The starting design is a nanobody modelled against an MGMT family protein from Bacillota.

Target sequence: MEPKNPSEPSFAQRVEEALLQVPPGRVVTYGGLALLAGRPRAARAVGMLMARNPYGELLPCHRVVSASGELSSRSFRQEQARRLRAEGVEVVDFHVDLSRYGWDGRSRS

Starting nanobody: EVQLVESGGGLVQTGDSLRLSCAASGSILSTNTVAWFRQAPGKQRELVARVSRGGIIDYADFAKVRFTISRDTAKQTVYLQMSSLRPEDTAVYYCAVSVGGVTYWGQGTQVTVSS

Computed backbone of the complex, before any changes:
């Protein structure tokens, strides 16, 4: 764990910072996080980072969904749905309507 | 490797204040997202407060008024200042840090608030 340039944030750190900007009640896709973190074609890398801690209590990983709005297919999706519903997000068959709940990167509220 | 040490817990009375400290080697706490969590007996661990590398601060609803998270880069320490403590704040308080997408946890410090 060594930064190549200590003053420059790593991609993982940029993903974390972008994820922390997503407000409660909104979701973002893996590709959307990659874009916000400055590497728009790095959705797979974002997915790998999220998979390291799928119950990510420290980070709001529950607000991350697939490009189609589907929740994780692992055991986390039940808990993910619960957390999203507690924030007012409608979840049907482990799917979230991105036209209603997708976050566009503007501001936290 | 990454080791976090919490301190400052103890037995206090309702209405008291406490300051918890979290220390780690190196600059880990000043260059990463750091959070305080708590876990009361028989309950799920819950977020108390979090500060990102970039300075974004979030609090749980129960903590918004009474608790303050802060970071002292000179001391490489993160604090949780707790005021107006209540018996329901009784819990083990944990410091956590995100490094490279992996969450590391301290051993916890007990806070007990008597009525």

Residues are numbered sequentially along each chain, not by an antibody scheme. All structures and binding outcomes here come from computation, and none has been measured.

The nanobody sits across a target helix bearing Gln13, Glu16, Glu17, Leu20 and Gln21, and a loop bearing Glu57 and Leu58. CDR1 and CDR2 run along the helix, while CDR3 reaches the target's Glu16, Arg52 and Asn53. The binder's Thr33, Phe37, Arg50, Ser98 and Thr103 gather around target Leu58. Salt bridges join binder Arg45 to target Glu57 and binder Asp58 to target Arg108. Each mutant is compared with the parent sequence, meaning the best design up to that point.

## Gly54 to aspartate

The first mutation is p.Gly54Asp in CDR2, where the glycine backbone hydrogen-bonds to target Glu17. Computationally, this mutant binds far less favorably than the parent sequence. It has no dependable docked position, so the reason is a guess: a carboxylate beside Glu17 could bring both crowding and charge repulsion.

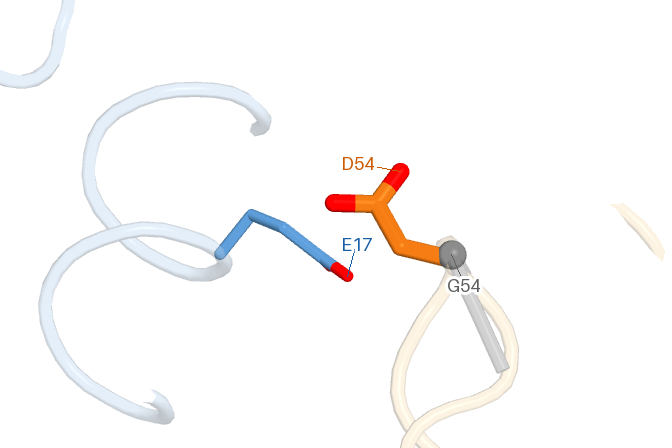
p.Gly54Asp overlaid on the parent's pose near target Glu17, with the old residue gray, the new one orange and the target blue. These views use one predicted model apiece and draw its polar contacts as dashes; a bond that most other predictions lack is treated as absent in the text.

## Ser52 to tyrosine

Binder Ser52, also in CDR2, makes its own hydrogen bond to target Glu17. With p.Ser52Tyr, predicted binding worsens sharply. The complex can no longer be modelled with confidence. Tyrosine keeps a hydroxyl, but at the end of a large ring that probably cannot fit where serine does.

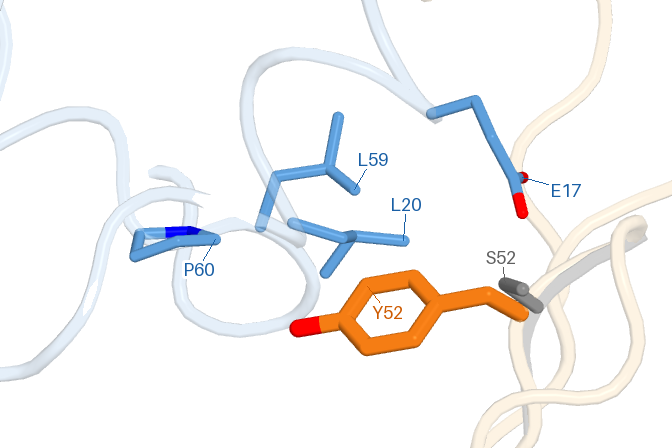
p.Ser52Tyr overlaid on the parent's pose, with target Glu17, Leu20, Leu59 and Pro60.

## Arg50 to tryptophan

In CDR2, Arg50 lies against target Leu20 and Leu58 and hydrogen-bonds to the Leu58 backbone. The mutation p.Arg50Trp seems to hurt predicted binding badly. No reliable arrangement emerges. A rigid indole may be unable to copy the way arginine threads past the leucines and ends in a hydrogen bond donor.

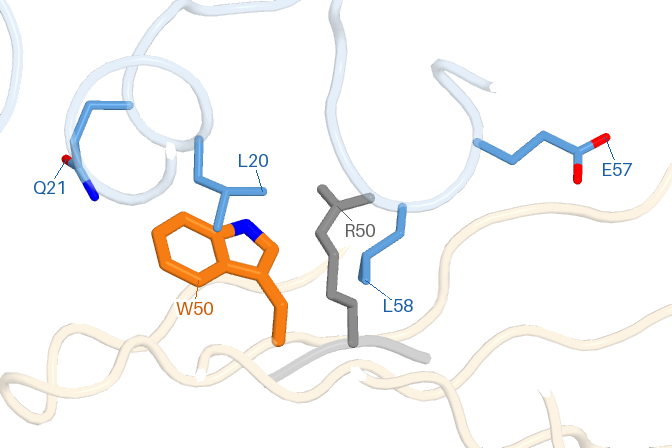
p.Arg50Trp with target Leu20, Gln21, Glu57 and Leu58.

## Ile56 to valine

Next is p.Ile56Val, shortening a CDR2 side chain that rests against target Gln21 and Arg108. The result is a looser predicted binder than the parent sequence. Valine keeps Arg108 but loses Gln21, and binder Arg53 comes away from target Pro9 and Gln13. The missing carbon may be needed to reach the helix and steady the loop.

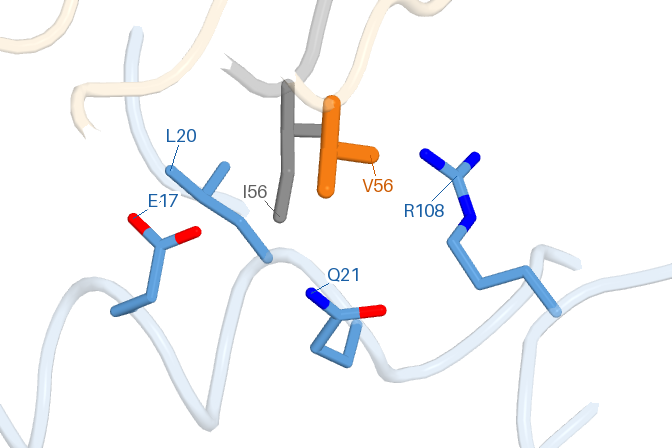
p.Ile56Val with target Glu17, Leu20, Gln21 and Arg108.

## Thr31 to glutamine

Thr31 in CDR1 hydrogen-bonds through its backbone to target Gln13. Predicted affinity after p.Thr31Gln stands above that of the parent sequence. Glutamine makes the same backbone bond, so the contacts do not explain the gain. This mutant becomes the parent sequence, and the mutants that follow carry Gln31.

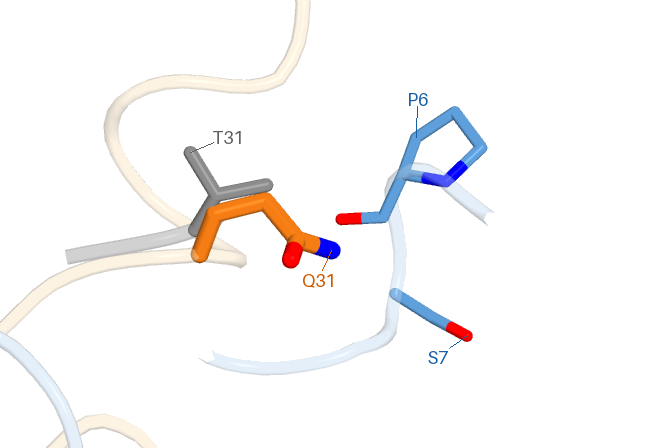
p.Thr31Gln with target Pro6 and Ser7.

## Gly54 to alanine

With p.Gly54Ala, a methyl group is added to the CDR2 residue whose backbone bonds to target Glu17. In the calculation, the mutant compares unfavorably with the parent sequence. The bond survives and the methyl touches Glu17, so an extra contact is not automatically useful. The turn may prefer a backbone shape that comes most easily to glycine.

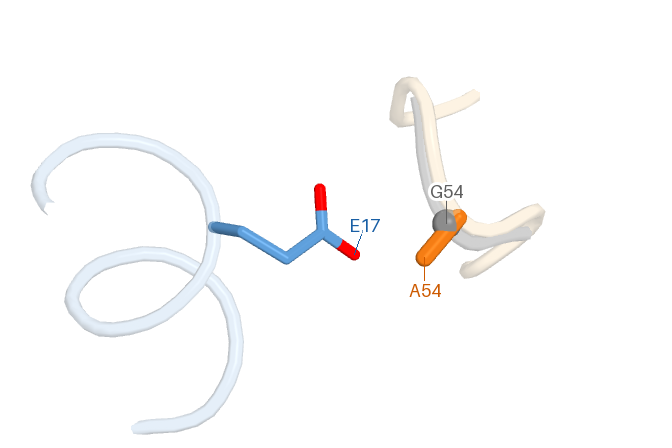
p.Gly54Ala beside target Glu17.

## Gly54 to valine

The mutation p.Gly54Val puts a branched side chain at that same backbone link to target Glu17. Predicted binding falls steeply. Valine only grazes Glu17 and the hydrogen bond is gone, as is a bond that binder Arg53 makes to the target's Ser7 backbone in the current parent. Branching close to the main chain probably distorts the turn.

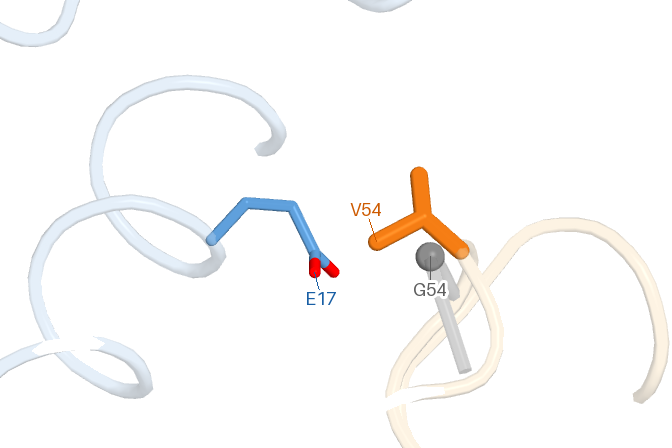
p.Gly54Val beside target Glu17.

## Ile56 to leucine

In the current parent sequence, CDR2's Ile56 leans on target Leu20 and Gln21. Swapping it for its isomer, p.Ile56Leu, seems not to matter for predicted binding. Leucine keeps both contacts and also meets Arg108, suggesting that hydrophobic bulk counts for more here than exact branching. The parent keeps isoleucine.

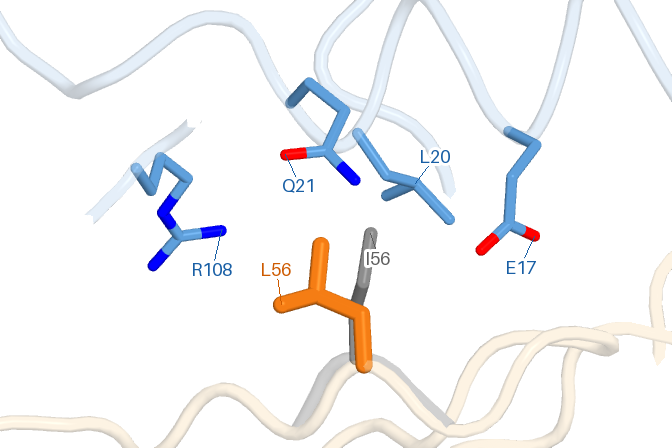
p.Ile56Leu with target Glu17, Leu20, Gln21 and Arg108.

## Arg53 to serine

Here p.Arg53Ser replaces the CDR2 arginine that bonds to the target's Ser7 backbone and lies against Pro9. The mutant is expected to bind more loosely than the parent sequence. Serine hydrogen-bonds to Glu17 through both backbone and side chain, but that apparently does not repay the lost reach to the target's N-terminal loop.

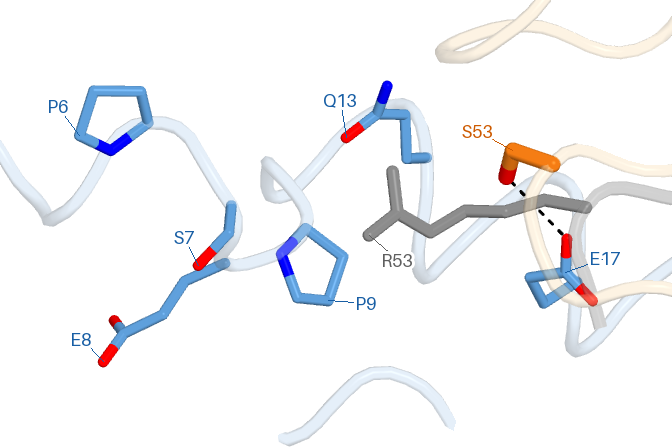
p.Arg53Ser with target Pro6 through Pro9, Gln13 and Glu17.

## Gly54 to threonine

The mutation p.Gly54Thr brings a hydroxyl to the site of the backbone bond with target Glu17. Computed affinity ends up below that of the parent sequence. Threonine touches Glu17 without hydrogen-bonding to it, and binder Arg53 again loses target Ser7. Small, branched, polar and acidic replacements all fare worse, which points to a need for glycine's flexibility or its lack of bulk.

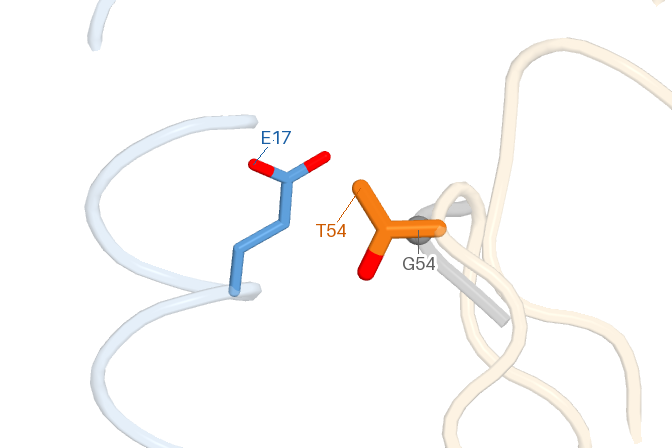
p.Gly54Thr beside target Glu17.

## Asn32 to isoleucine

Asn32 in CDR1 hydrogen-bonds to target Gln13. Computationally, the binder carrying p.Asn32Ile does much worse than the parent sequence. Its placement on the target becomes uncertain. Isoleucine has no polar group to offer Gln13, and its branching may also disturb the shape of CDR1.

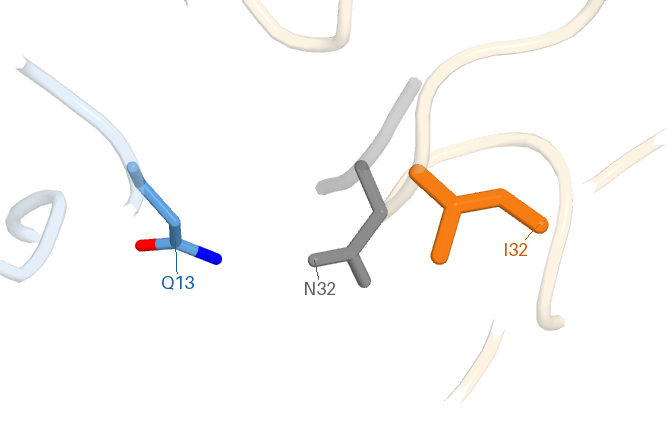
p.Asn32Ile beside target Gln13.

## Arg53 to valine

With p.Arg53Val, a short hydrophobic residue replaces the CDR2 arginine that reaches target Ser7 and Pro9. Modelled binding worsens. Valine is left with a backbone hydrogen bond to Glu17 and, like serine, seems too short to engage the N-terminal loop.

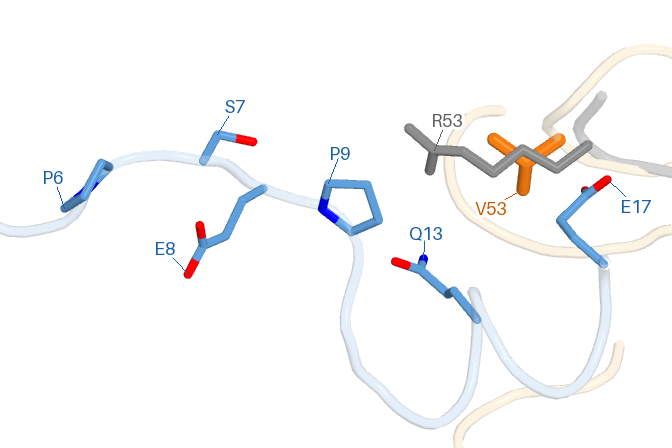
p.Arg53Val with target Pro6 through Pro9, Gln13 and Glu17.

## Ala96 to tryptophan

At the base of CDR3, Ala96 just brushes target Leu58. Enlarging it through p.Ala96Trp appears very damaging to predicted binding. The model gives no trustworthy complex. Since other binder residues already surround Leu58, a light contact here probably does not mean there is room for an indole.

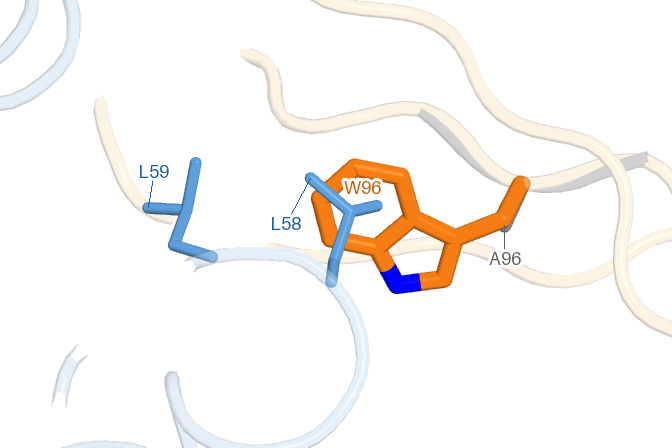
p.Ala96Trp overlaid on the parent's pose, with target Leu58 and Leu59.

## Arg53 to lysine

The mutation p.Arg53Lys keeps the positive charge on the side chain that meets target Ser7 and Pro9. It gives a far looser predicted binder than the parent sequence. Lysine retains the Ser7 backbone bond but loses Pro9. All three replacements lose that proline contact, so arginine's flat guanidinium may matter more than its charge. The contacts do not explain why lysine fares worse than serine or valine.

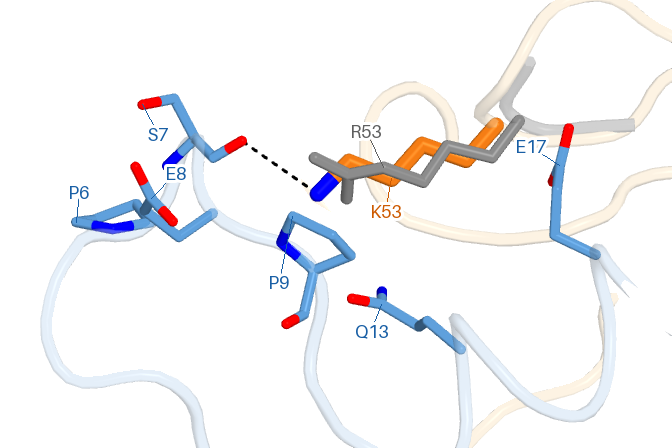
p.Arg53Lys with target Pro6 through Pro9, Gln13 and Glu17.

## Ile56 to arginine

With p.Ile56Arg, a charge enters the CDR2 site against target Leu20 and Gln21. Predicted affinity sits below that of the parent sequence. Arginine touches Leu20 and bonds to its backbone but gives up Gln21. Elsewhere, binder Thr33 loses target Leu20, while binder Val102 gains target Arg52. As with valine, losing Gln21 may be the cost, and the nearby target Arg108 could also repel the new charge.

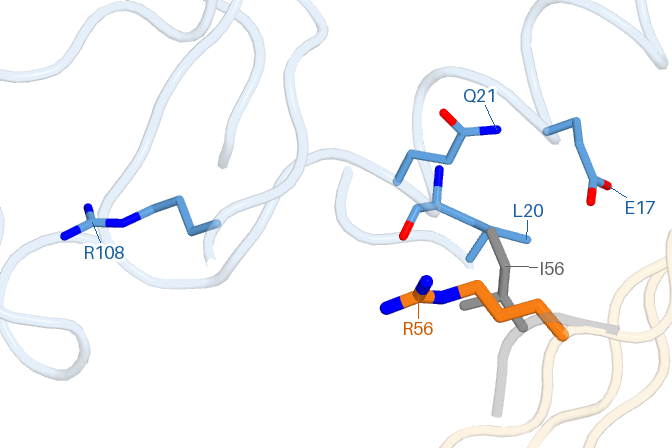
p.Ile56Arg with target Glu17, Leu20, Gln21 and Arg108.

## Ser52 to isoleucine

The mutation p.Ser52Ile removes the hydroxyl from the CDR2 residue that bonds to target Glu17. By computation, the mutant binds far less well than the parent sequence, and no convincing docking is found. Taken with tyrosine, this suggests a tight spot that needs a small hydrogen bond donor next to the glutamate.

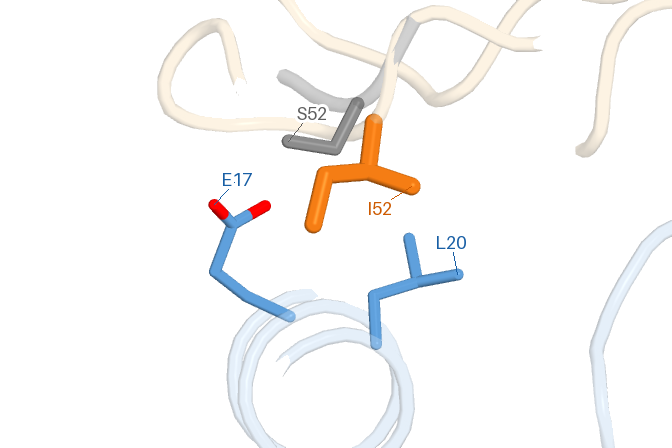
p.Ser52Ile overlaid on the parent's pose, with target Glu17 and Leu20.

## Ile56 to methionine

Now p.Ile56Met places an unbranched chain where isoleucine meets target Leu20 and Gln21. Predicted binding holds. Methionine keeps both contacts, as leucine does, consistent with a site that accepts any of several hydrophobic side chains long enough to reach Gln21. With no clear gain, isoleucine stays.

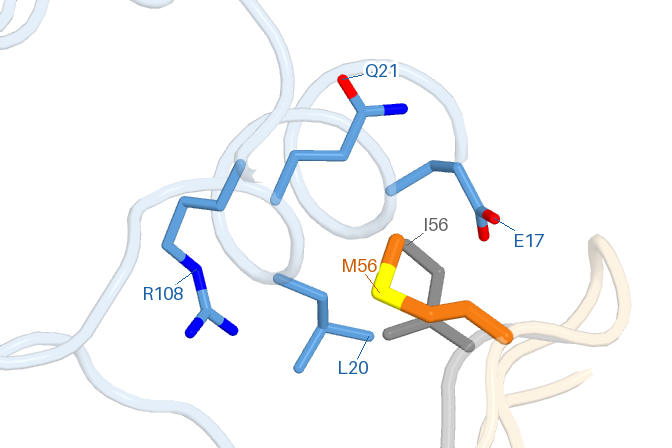
p.Ile56Met with target Glu17, Leu20, Gln21 and Arg108.

## Gly101 to methionine

Gly101 in CDR3 makes only glancing contact with target Asn53. The mutation p.Gly101Met seems to help predicted binding. Methionine settles against target Glu16, Leu49, Met50 and Leu59, and the neighboring binder Val102 gains contact with target Arg52. The flexible side chain probably fills a largely hydrophobic hollow that glycine leaves empty. This mutation is kept.

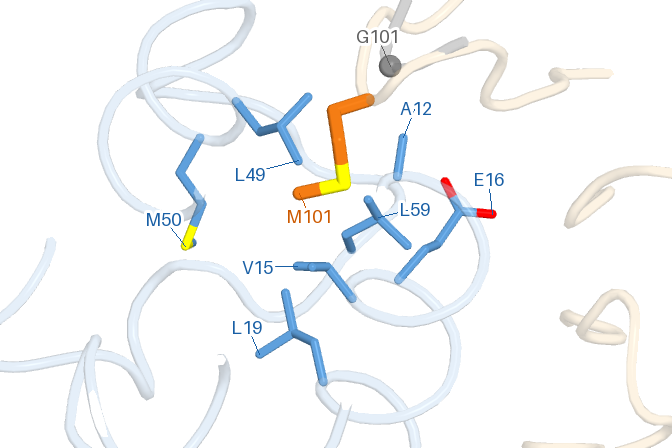
p.Gly101Met with target Ala12, Val15, Glu16, Leu19, Leu49, Met50 and Leu59.

## What this target wants

The best design overall is p.Thr31Gln + p.Gly101Met. It is predicted to bind far better than the starting nanobody, and its interface is modelled with confidence.

Final nanobody: EVQLVESGGGLVQTGDSLRLSCAASGSILSQNTVAWFRQAPGKQRELVARVSRGGIIDYADFAKVRFTISRDTAKQTVYLQMSSLRPEDTAVYYCAVSVGMVTYWGQGTQVTVSS

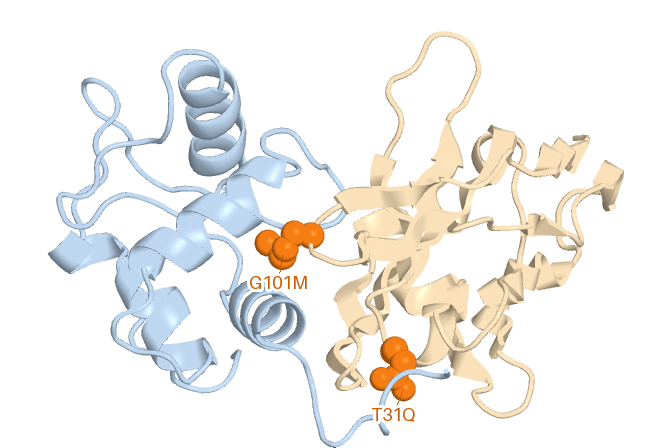
The final complex, with the target pale blue, the binder pale orange and the side chains that differ from the start as orange spheres.

The predictions favor a binder that encloses target Leu58, here with Thr33, Ala35, Phe37, Arg50, Ser98 and Thr103, and fills the hollow by target Leu49, Met50 and Leu59 with a flexible hydrophobic residue such as Met101. The salt bridges from binder Arg45 and Asp58 are present in both the starting and final models, though no mutant tests them.

Along the helix, the predictions favor small Ser52 and Gly54 bonding to target Glu17, Arg53 reaching to target Pro9, and isoleucine, leucine or methionine at binder position 56 against target Leu20 and Gln21. In CDR1, glutamine is preferred to threonine at 31 for reasons the contacts leave open. Asparagine is preferred to isoleucine at 32, although its bond to target Gln13 does not appear in the final model.

The changes to avoid, on these predictions, are tryptophan at binder positions 50 or 96, bulky residues at 52, a side chain at 54, a shorter or positively charged residue at 56, and replacing Arg53, even with lysine.